The target is the hydrogenase maturation factor HypA from Methylococcales.

Target sequence: MHELSLCEDLLDQVKNLARQHQATKVASITVKIGVLSGVEPLLLQSAFEINRVDTIADGAVLIIERQAAQIVCEQCGIESEVPANRLYCPVCQSRDTRLTAGSEMILERLELDTLA

Starting nanobody, numbered sequentially along its chain: QVQLVESGGGLVQPGGSLRLSCAASGFTDGITSMGWYRQAPGKQRELVARFYRSGSTDYADSVKGRFTISGDNAKNTVYLQMNSLKPEDTAVYYCNAEERLPGEHTLSLLYWGQGTQVTVSS

Folding the sequences together gives this model.
């Protein structure tokens, strides 16, 4: 399952960061999931419940935020938030646009417990 | 690696004052703000005050006018002056620091202290 693989990669990143910062526990993990990423939040949450066991993140809450599709218009230069099924510039109606957000899963925030 | 050391809690009568301190040590270059949260028994942890490296501050409505947060960026230390204390202020007060890591996507790391007890009772 795609979400299982993504969760393994996420937890590897979290464990490495926690180790580098000498954390004793991860309290929360916040990710942004792009509407065009193909990642299903409920499946990711289920994968997390499985993969967190016996890790530094075992007590952590996974917080998922949705990221809307964002484009930059190559004709007028304006950045816009757009529906996932219509990647046209809403200002000038050009189809000549480049996606700038909404296609990825991004690790945004970690809450870490450290030695006192 | 960021380590937080809190001090200044204790027992005080209503109307009294306390001053809390929190010093950050370790690799503190990326710290952009520090602040205080509190948690009373049976309640959720709530923001009390936050100090930004820019000098800006935020306060919870319940403490405005009574509490003052200040910071010493050179020492990576924040202070919370708590005046006109009320029994409702009784809680464990937790220091918190935010570090921002640069990169393609900015990542925030949040660190918590172990907490210091403040008790306001007659």
């Amino acid at each position: 399952m795609h979400e299982l693989s993504l969760c393994e990669d996420l937890l590897d990143q979290v464990k490495n960061l926690a180790r580098q910062h000498q954390a004793t526990k991860v309290a929360s993990i916040t990710v942004k999931i792009g509407v065009l990423s193909g990642v299903e939040p409920l499946l990711l949450q289920s994968a997390f419940e499985i993969n967190r066991v016996d890790t530094i993140a075992d007590g952590a809450v996974l917080i998922i935020e949705r990221q809307a599709a964002q484009i930059v218009c190559e004709q007028c230069g304006i950045e816009s938030e757009v529906p996932a099924n219509r990647l046209y510039c809403p200002v000038c109606q050009s189809r000549d646009t480049r996606l700038t957000a909404g296609s990825e899963m991004i690790l945004e925030r970690l809450e870490l417990d450290t030695l006192a | 690696q960021v380590q937080l050391v809190e001090s200044g809690g204790g027992l005080v009568q209503p109307g009294g004052s306390l001053r809390l301190s929190c010093a950050a040590s370790g690799f503190t270059d990326g710290i952009t703000s520090m602040g205080w949260y509190r948690q009373a028994p049976g309640k959720q942890r709530e923001l009390v005050a936050r100090f930004y490296r820019s000098g800006s501050t935020d306060y919870a409505d319940s403490v405005k006018g009574r509490f003052t947060i200040s910071g010493d960026n050179a020492k990576n230390t924040v202070y919370l002056q708590m005046n006109s204390l009320k029994p409702e202020d009784t809680a464990v007060y937790y220091c918190n620091a935010e570090e921002r890591l640069p990169g393609e996507h900015t990542l925030s790391l949040l660190y918590w202290g172990q907490g210091t007890q403040v008790t306001v009772s007659s």

All structures and binding outcomes here are computational predictions, and none has been measured.

Q: The binder's Leu101, in CDR3, rests against target His21. True or false: changing Leu101 to Gln costs some predicted binding.

A: False; predicted binding is retained. Gln101 makes a hydrogen bond to the same histidine, apparently an even trade for the packing. With nothing gained, the starting design remains the incumbent.

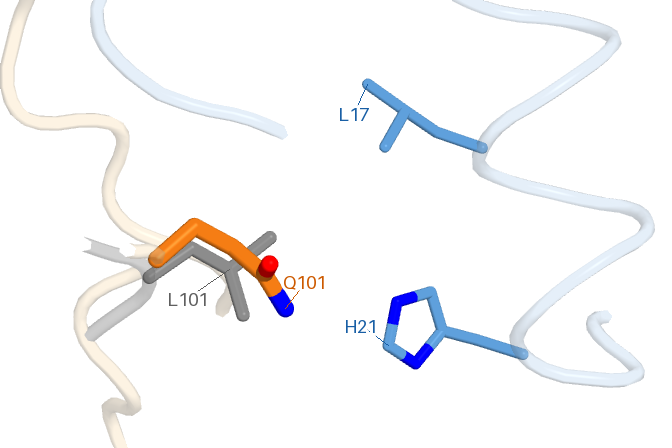
Leu101 to Gln beside target Leu17 and His21, with the old side chain gray, the new one orange and target residues blue. Here and below, any dashes link polar atoms that lie close in one sampled model; the text counts only contacts that most of the models share.

Q: Further along CDR3, Leu107 nestles among target Leu17, Leu107, Glu108 and Arg109. Up, down or flat: predicted binding after Leu107 to His?

A: Down, by a lot. No reliable pose emerges, so there are no new contacts to read. A polar ring probably suits this partly greasy patch less well than an aliphatic side chain.

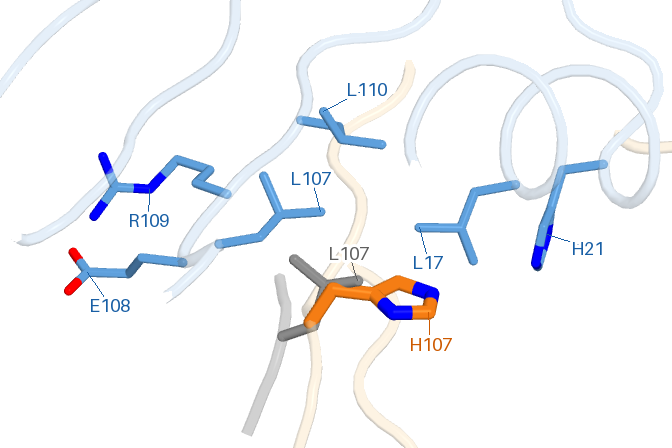
Leu107 to His, overlaid on the earlier pose, with target Leu17, His21, Leu107, Glu108, Arg109 and Leu110.

Q: In CDR3, Leu109 touches target His21, Leu110 and Leu112. Binder Leu110 lies against target Arg109 and Glu111, its backbone hydrogen-bonded to those of target Leu110 and Leu112. Leu109 to Ala with Leu110 to Val: keep or toss?

A: Toss; modelled binding worsens sharply, and the pose is uncertain. Shortening both side chains plausibly removes too much packing, though we cannot divide the blame.

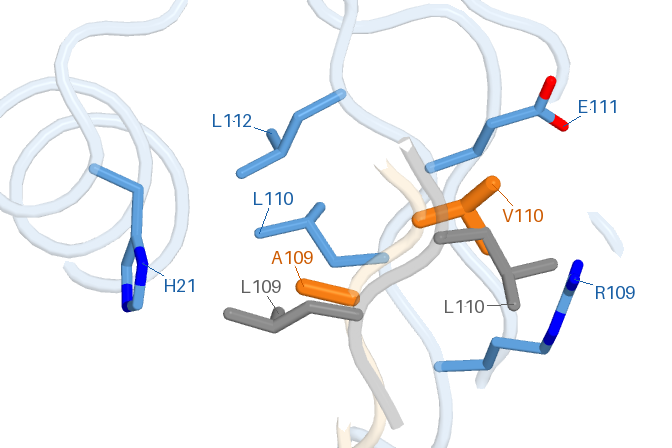
Leu109 to Ala and Leu110 to Val, with target His21, Arg109, Leu110, Glu111 and Leu112.

Q: Binder Leu107 reaches target Leu17 and Leu107, while binder Leu110 covers target Arg109 and Glu111. Can you tell me what Leu107 to His plus Leu110 to Val does to predicted affinity?

A: It lowers it. His107 touches target Leu107 and hydrogen-bonds to its backbone, but gives up the other contacts, while Val110 keeps the old partners. That points toward lost packing at 107. The contacts do not explain why the pair suffers less than His107 alone.

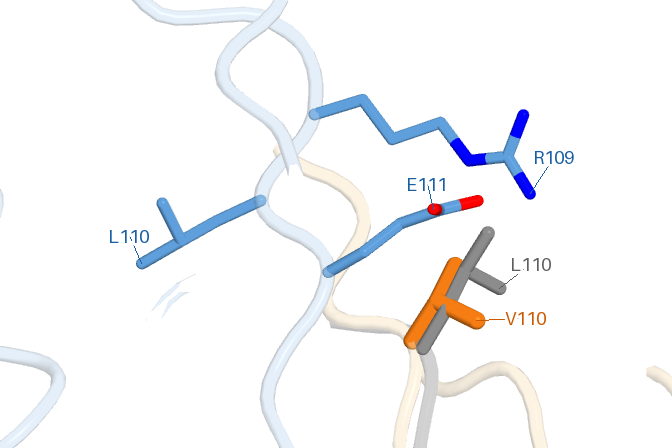
Leu110 to Val, with target Arg109, Leu110 and Glu111.

Q: Return to binder Leu109, tucked against target His21, Leu110 and Leu112. Does Leu109 to Phe leave binding intact?

A: No, it impairs predicted binding. The binder cannot be placed with confidence. Since Phe is also hydrophobic, the likely trouble is the size or shape of its rigid ring.

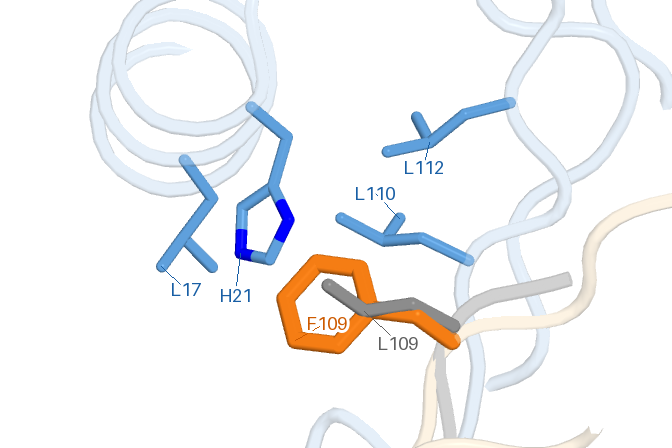
Leu109 to Phe, with target Leu17, His21, Leu110 and Leu112.

Q: Binder Leu110 pairs its backbone with the target strand at Leu110 and Leu112. Following Leu110 to Pro, how does the design compare with the incumbent?

A: It is predicted to bind far worse, with no dependable pose. Proline has no backbone NH to donate and fits poorly in a paired strand, so it probably breaks the pairing.

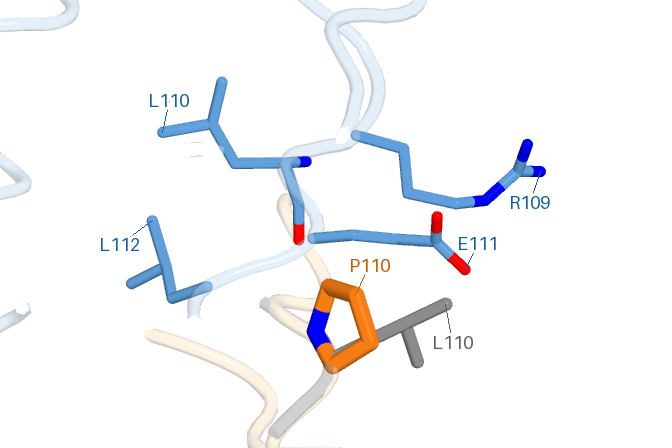
Leu110 to Pro, overlaid on the earlier pose, with target Arg109, Leu110, Glu111 and Leu112.

Q: That same leucine's side chain lies against two charged target residues, Arg109 and Glu111. True or false: Leu110 to Lys costs some binding.

A: True, binding is predicted to weaken. Lys110 forms a salt bridge with target Glu111, but the pose shifts and its backbone now pairs with target Leu112 and Thr114. Binder His105 leaves target Glu104 and Ile106 for target Leu107. The salt bridge seemingly fails to pay for the slipped register.

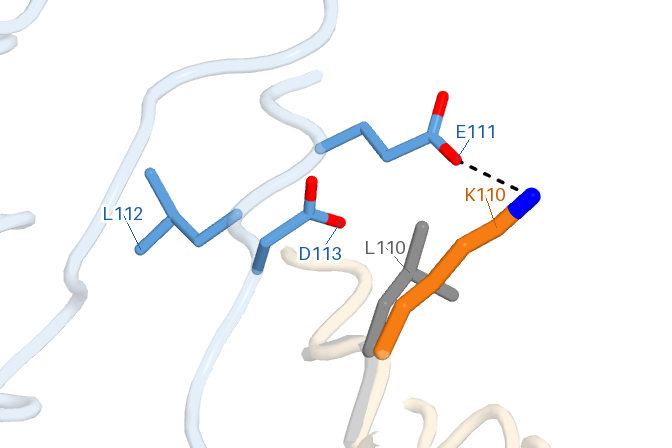
Leu110 to Lys, with the old binder overlaid on the new pose, near target Glu111, Leu112 and Asp113.

Q: Binder Leu109 has a histidine and two leucines as its target neighbours. Up, down or flat: computed binding after Leu109 to Gln?

A: Down, steeply, and no trustworthy pose remains. Gln is close to Leu in size, so the likely cost is burying a polar amide against those leucines.

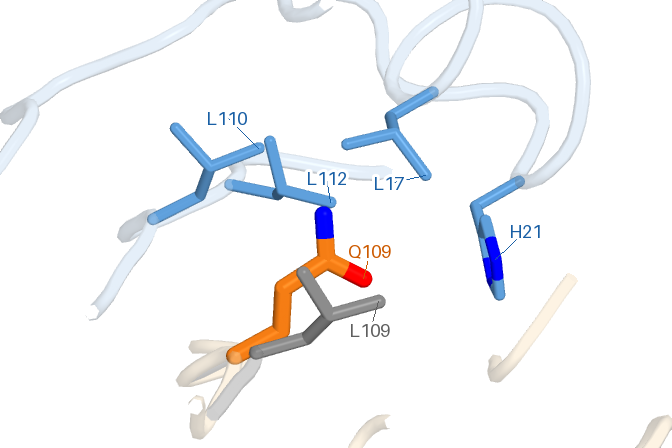
Leu109 to Gln, overlaid on the earlier pose, with target Leu17, His21, Leu110 and Leu112.

Q: Ser108 in CDR3 pairs its backbone with target Glu108 and Leu110 and touches target Arg109, while binder Leu109 fills the hydrophobic site next door. Ser108 to Gly with Leu109 to Asn: keep or toss?

A: Toss; predicted binding is much worse, and the binder's placement is unclear. Gly may loosen the strand while Asn brings polarity to a greasy site, but the two effects are not separated.

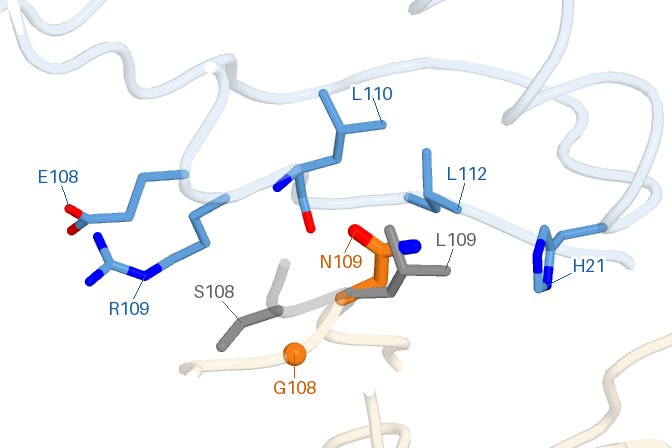
Ser108 to Gly and Leu109 to Asn, overlaid on the earlier pose, with target His21, Glu108, Arg109, Leu110 and Leu112.

Q: Between them, binder Ser108 and Leu110 pair with the backbone of target Glu108, Leu110 and Leu112. What does Ser108 to Gln plus Leu110 to Lys do to expected affinity?

A: It lowers it. The pairing slides two residues along the target, to Leu110, Leu112 and Thr114. Gln108 touches target Glu111, and Lys110 forms a salt bridge with it. Lys110 alone gives a matching slip, so it is the likely driver.

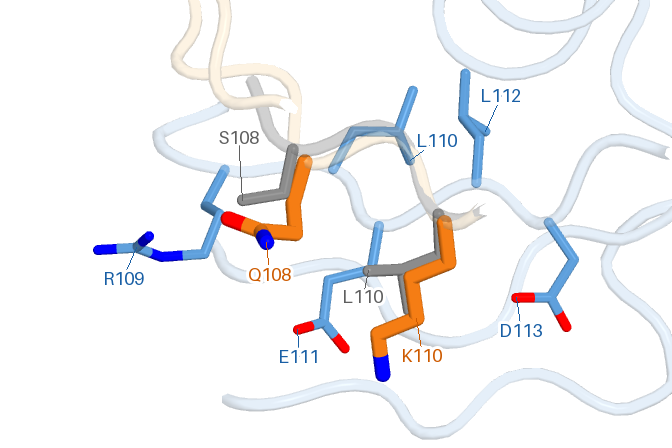
Ser108 to Gln and Leu110 to Lys, with the old binder overlaid on the new pose, near target Arg109 through Asp113.

Q: Thr106 in CDR3 only grazes target Glu108, and binder Leu107 contacts target Leu17, Leu107, Glu108 and Arg109. Does Thr106 to Pro with Leu107 to Ile leave binding intact?

A: Yes, and predicted binding improves, so both changes enter the new incumbent. Pro106 still only grazes target Glu108, and Ile107 rests on target Leu107, so the contacts do not explain the gain. Proline may stiffen the loop, and beta-branched Ile favors an extended backbone, but neither can claim the credit alone.

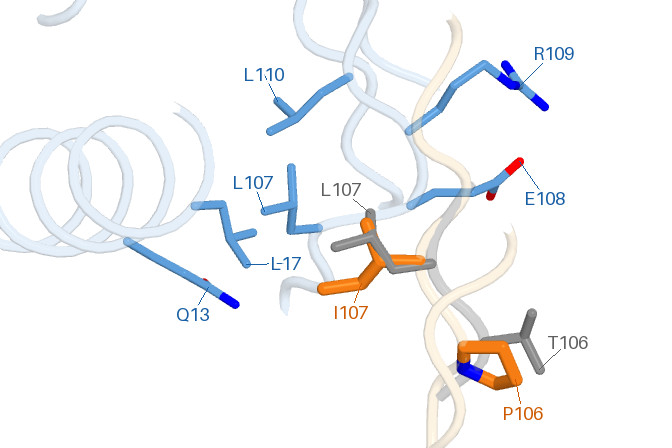
Thr106 to Pro and Leu107 to Ile, with target Gln13, Leu17, Leu107, Glu108, Arg109 and Leu110.

Q: Binder Leu110 still lies across target Arg109 and Glu111. Following Leu110 to Phe, how does the design compare with the incumbent?

A: It is predicted to bind comparably, and the incumbent stays. Phe110 keeps the same neighbours and backbone bonds, while binder Ser108 loses its touch on target Arg109. This face of the strand appears to have room for a ring.

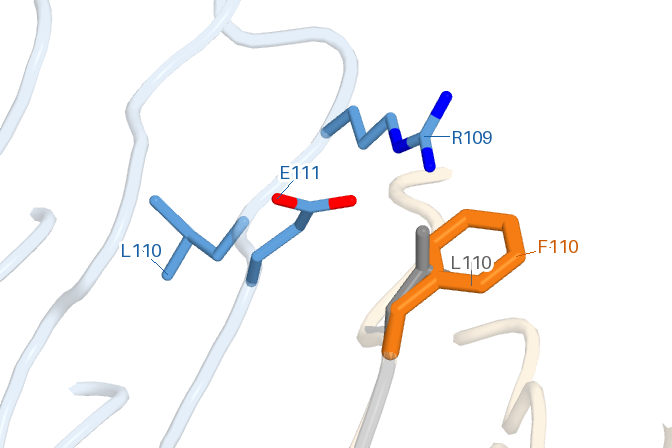
Leu110 to Phe, with target Arg109, Leu110 and Glu111.

Q: With Pro106 and Ile107 in place, binder Leu109 still meets target His21, Leu110 and Leu112. True or false: Leu109 to Phe costs binding in this setting.

A: True, and the predicted loss is large. Phe109 keeps those neighbours and also reaches target Leu17, while the binder's framework Gln1 loses a backbone hydrogen bond to target Gln22. The ring may crowd the site, so touching more need not mean fitting better.

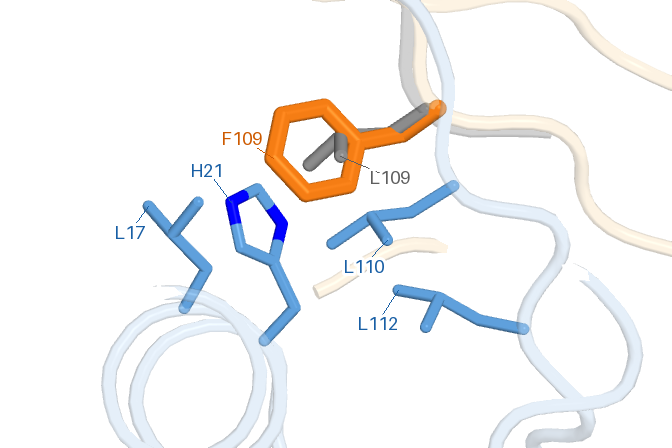
Leu109 to Phe, with target Leu17, His21, Leu110 and Leu112.

Q: His105 in CDR3 hydrogen-bonds to target Glu104 and leans on target Ile106. Up, down or flat: modelled binding after His105 to Thr?

A: Down. Thr105 still touches target Ile106, but the bond to target Glu104 goes, as does binder Gln1's bond to target Gln22. Thr has a hydroxyl, yet is probably too short to deliver it to the carboxylate.

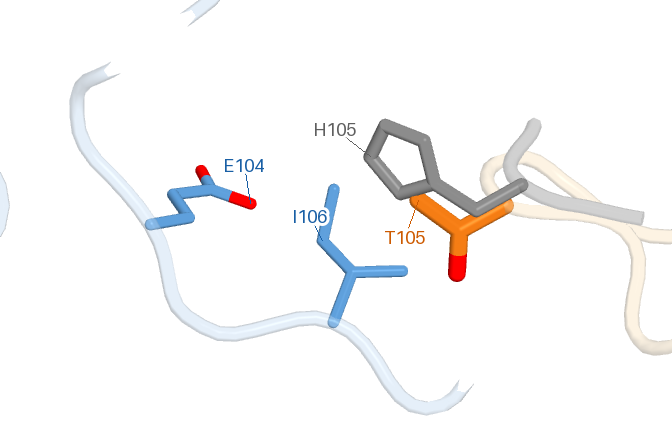
His105 to Thr, with target Glu104 and Ile106.

Q: Stay with binder His105 and its target partners, Glu104 and Ile106. His105 to Leu: keep or toss?

A: Toss; computed binding worsens greatly. Leu105 finds no lasting contact, and binder Gln1 again loses its bond to target Gln22. With no hydrogen-bond donor, the side chain seems to have nothing to hold it against the target.

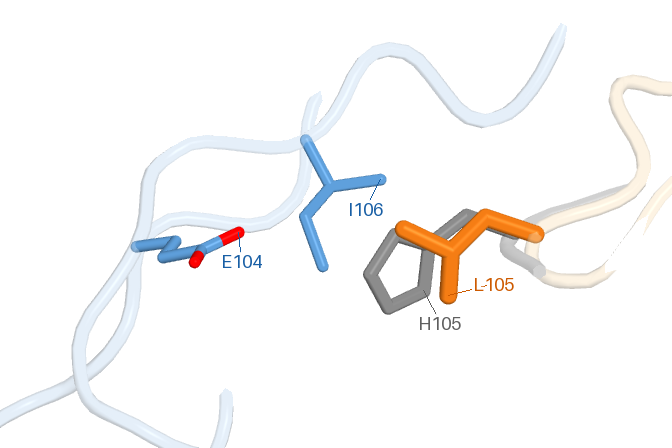
His105 to Leu, with target Glu104 and Ile106.

Q: Come back to binder Leu110, lying over target Arg109 and Glu111. Can you tell me what Leu110 to Trp does to predicted affinity?

A: It raises it greatly, and this design becomes the incumbent. Trp110 keeps the same partners and backbone pairing. Elsewhere, binder Gln1 now touches target Thr114, and CDR1 engages target His21, with Thr28 packing against it and Asp29 hydrogen-bonding to it. The broad indole plausibly covers the long Arg and Glu side chains better than Leu or Phe can, and may settle the binder so that CDR1 comes within reach.

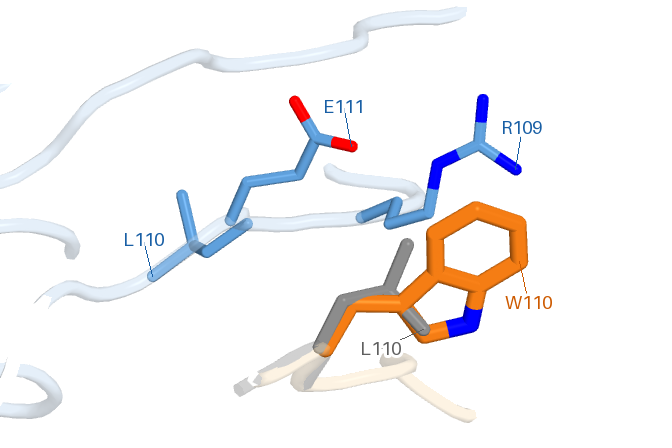
Leu110 to Trp, with target Arg109, Leu110 and Glu111.

Q: In this incumbent, binder His105 still bonds to target Glu104 and touches target Ile106. Does His105 to Tyr leave binding intact?

A: Yes, predicted binding is essentially untouched, and the incumbent keeps His. Tyr105 hydrogen-bonds to target Glu104 and lies against both target residues. Like His, it offers a ring bearing a donor, which is probably what Thr and Leu lack.

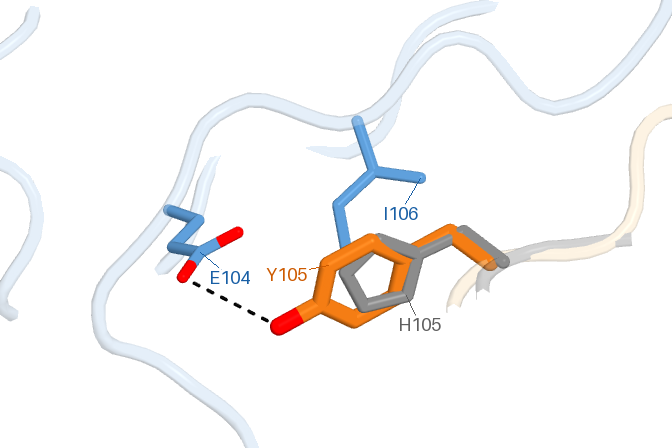
His105 to Tyr, with target Glu104 and Ile106.

Q: Asp29 in CDR1 bonds to target His21, and binder Ser108 pairs with the target strand and touches its Arg109. Following Asp29 to Ser and Ser108 to Ala, how does the design compare with the incumbent?

A: It is expected to bind worse. Ala108 preserves the serine's contacts, but Ser29 has no stable hold on the target. Binder Thr28 and Leu101 also leave target His21, and binder Ile107 loses a contact that the incumbent makes with target Leu17. Suspicion falls on position 29, though that change is not tested alone.

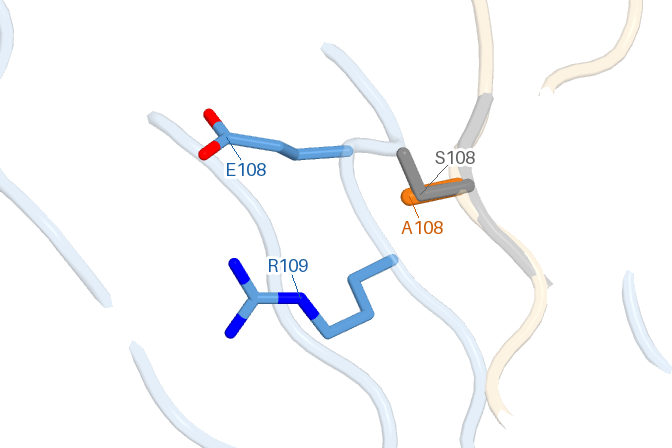
Ser108 to Ala, with target Glu108 and Arg109.

Q: Binder His105 engages target Glu104 and Ile106, while binder Pro106 just brushes target Leu107 and Glu108. True or false: His105 to Leu with Pro106 to Tyr costs some binding.

A: True, predicted binding falls sharply. Leu105 makes no steady contact, and Tyr106 only skims target Glu108. Binder Thr28, Asp29 and Leu101 all lose target His21, with Leu101 moving to target Leu17. Leu105 is damaging alone in the earlier setting, so it probably contributes here; the cost of replacing proline is unknown.

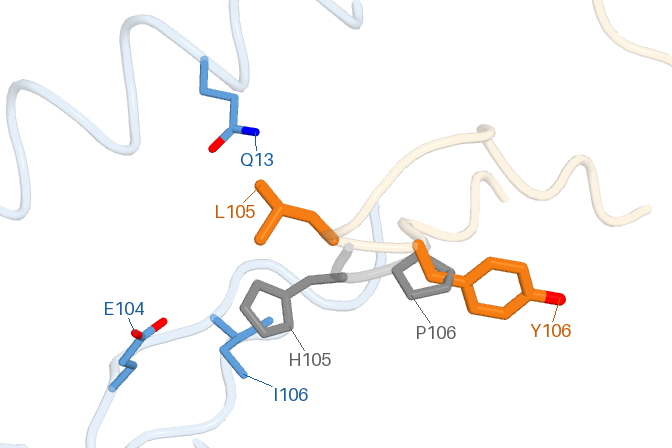
His105 to Leu and Pro106 to Tyr, with target Gln13, Glu104 and Ile106.

The best design overall carries Thr106 to Pro, Leu107 to Ile and Leu110 to Trp. It is predicted to bind far better than the starting nanobody, and its interface is modelled with confidence.

Final sequence: QVQLVESGGGLVQPGGSLRLSCAASGFTDGITSMGWYRQAPGKQRELVARFYRSGSTDYADSVKGRFTISGDNAKNTVYLQMNSLKPEDTAVYYCNAEERLPGEHPISLWYWGQGTQVTVSS

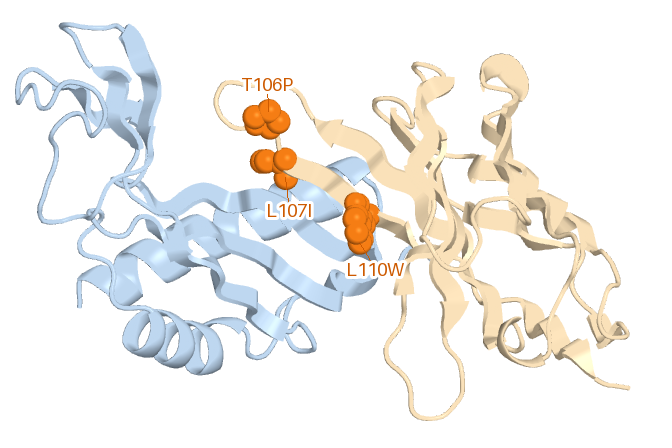
The final complex, with the target pale blue, the binder pale orange and the side chains that differ from the start as orange spheres.

So what does HypA want from a binder? The predictions favor a CDR3 that runs alongside the target's strand, with the backbones of binder positions 108 and 110 paired to target Glu108, Leu110 and Leu112. On one face of that strand they favor aliphatic side chains: Leu at binder 109, and Ile at 107 accompanied by Pro at 106. On the other face they favor Trp at binder 110, spread over target Arg109 and Glu111.

Around this core, they favor a ring with a hydrogen-bond donor at binder 105, His or Tyr, to reach target Glu104. They also appear to favor keeping binder Thr28 and Asp29 against target His21, while binder 101 accepts either Leu or Gln.

The predictions argue against Phe or Gln at binder 109, and the smaller Ala and Asn also fare badly there in paired changes. They likewise discourage His at 107, Thr or Leu at 105, and Pro at 110. Avoid Lys at 110 as well, since its salt bridge comes with a slipped strand and weaker predicted binding.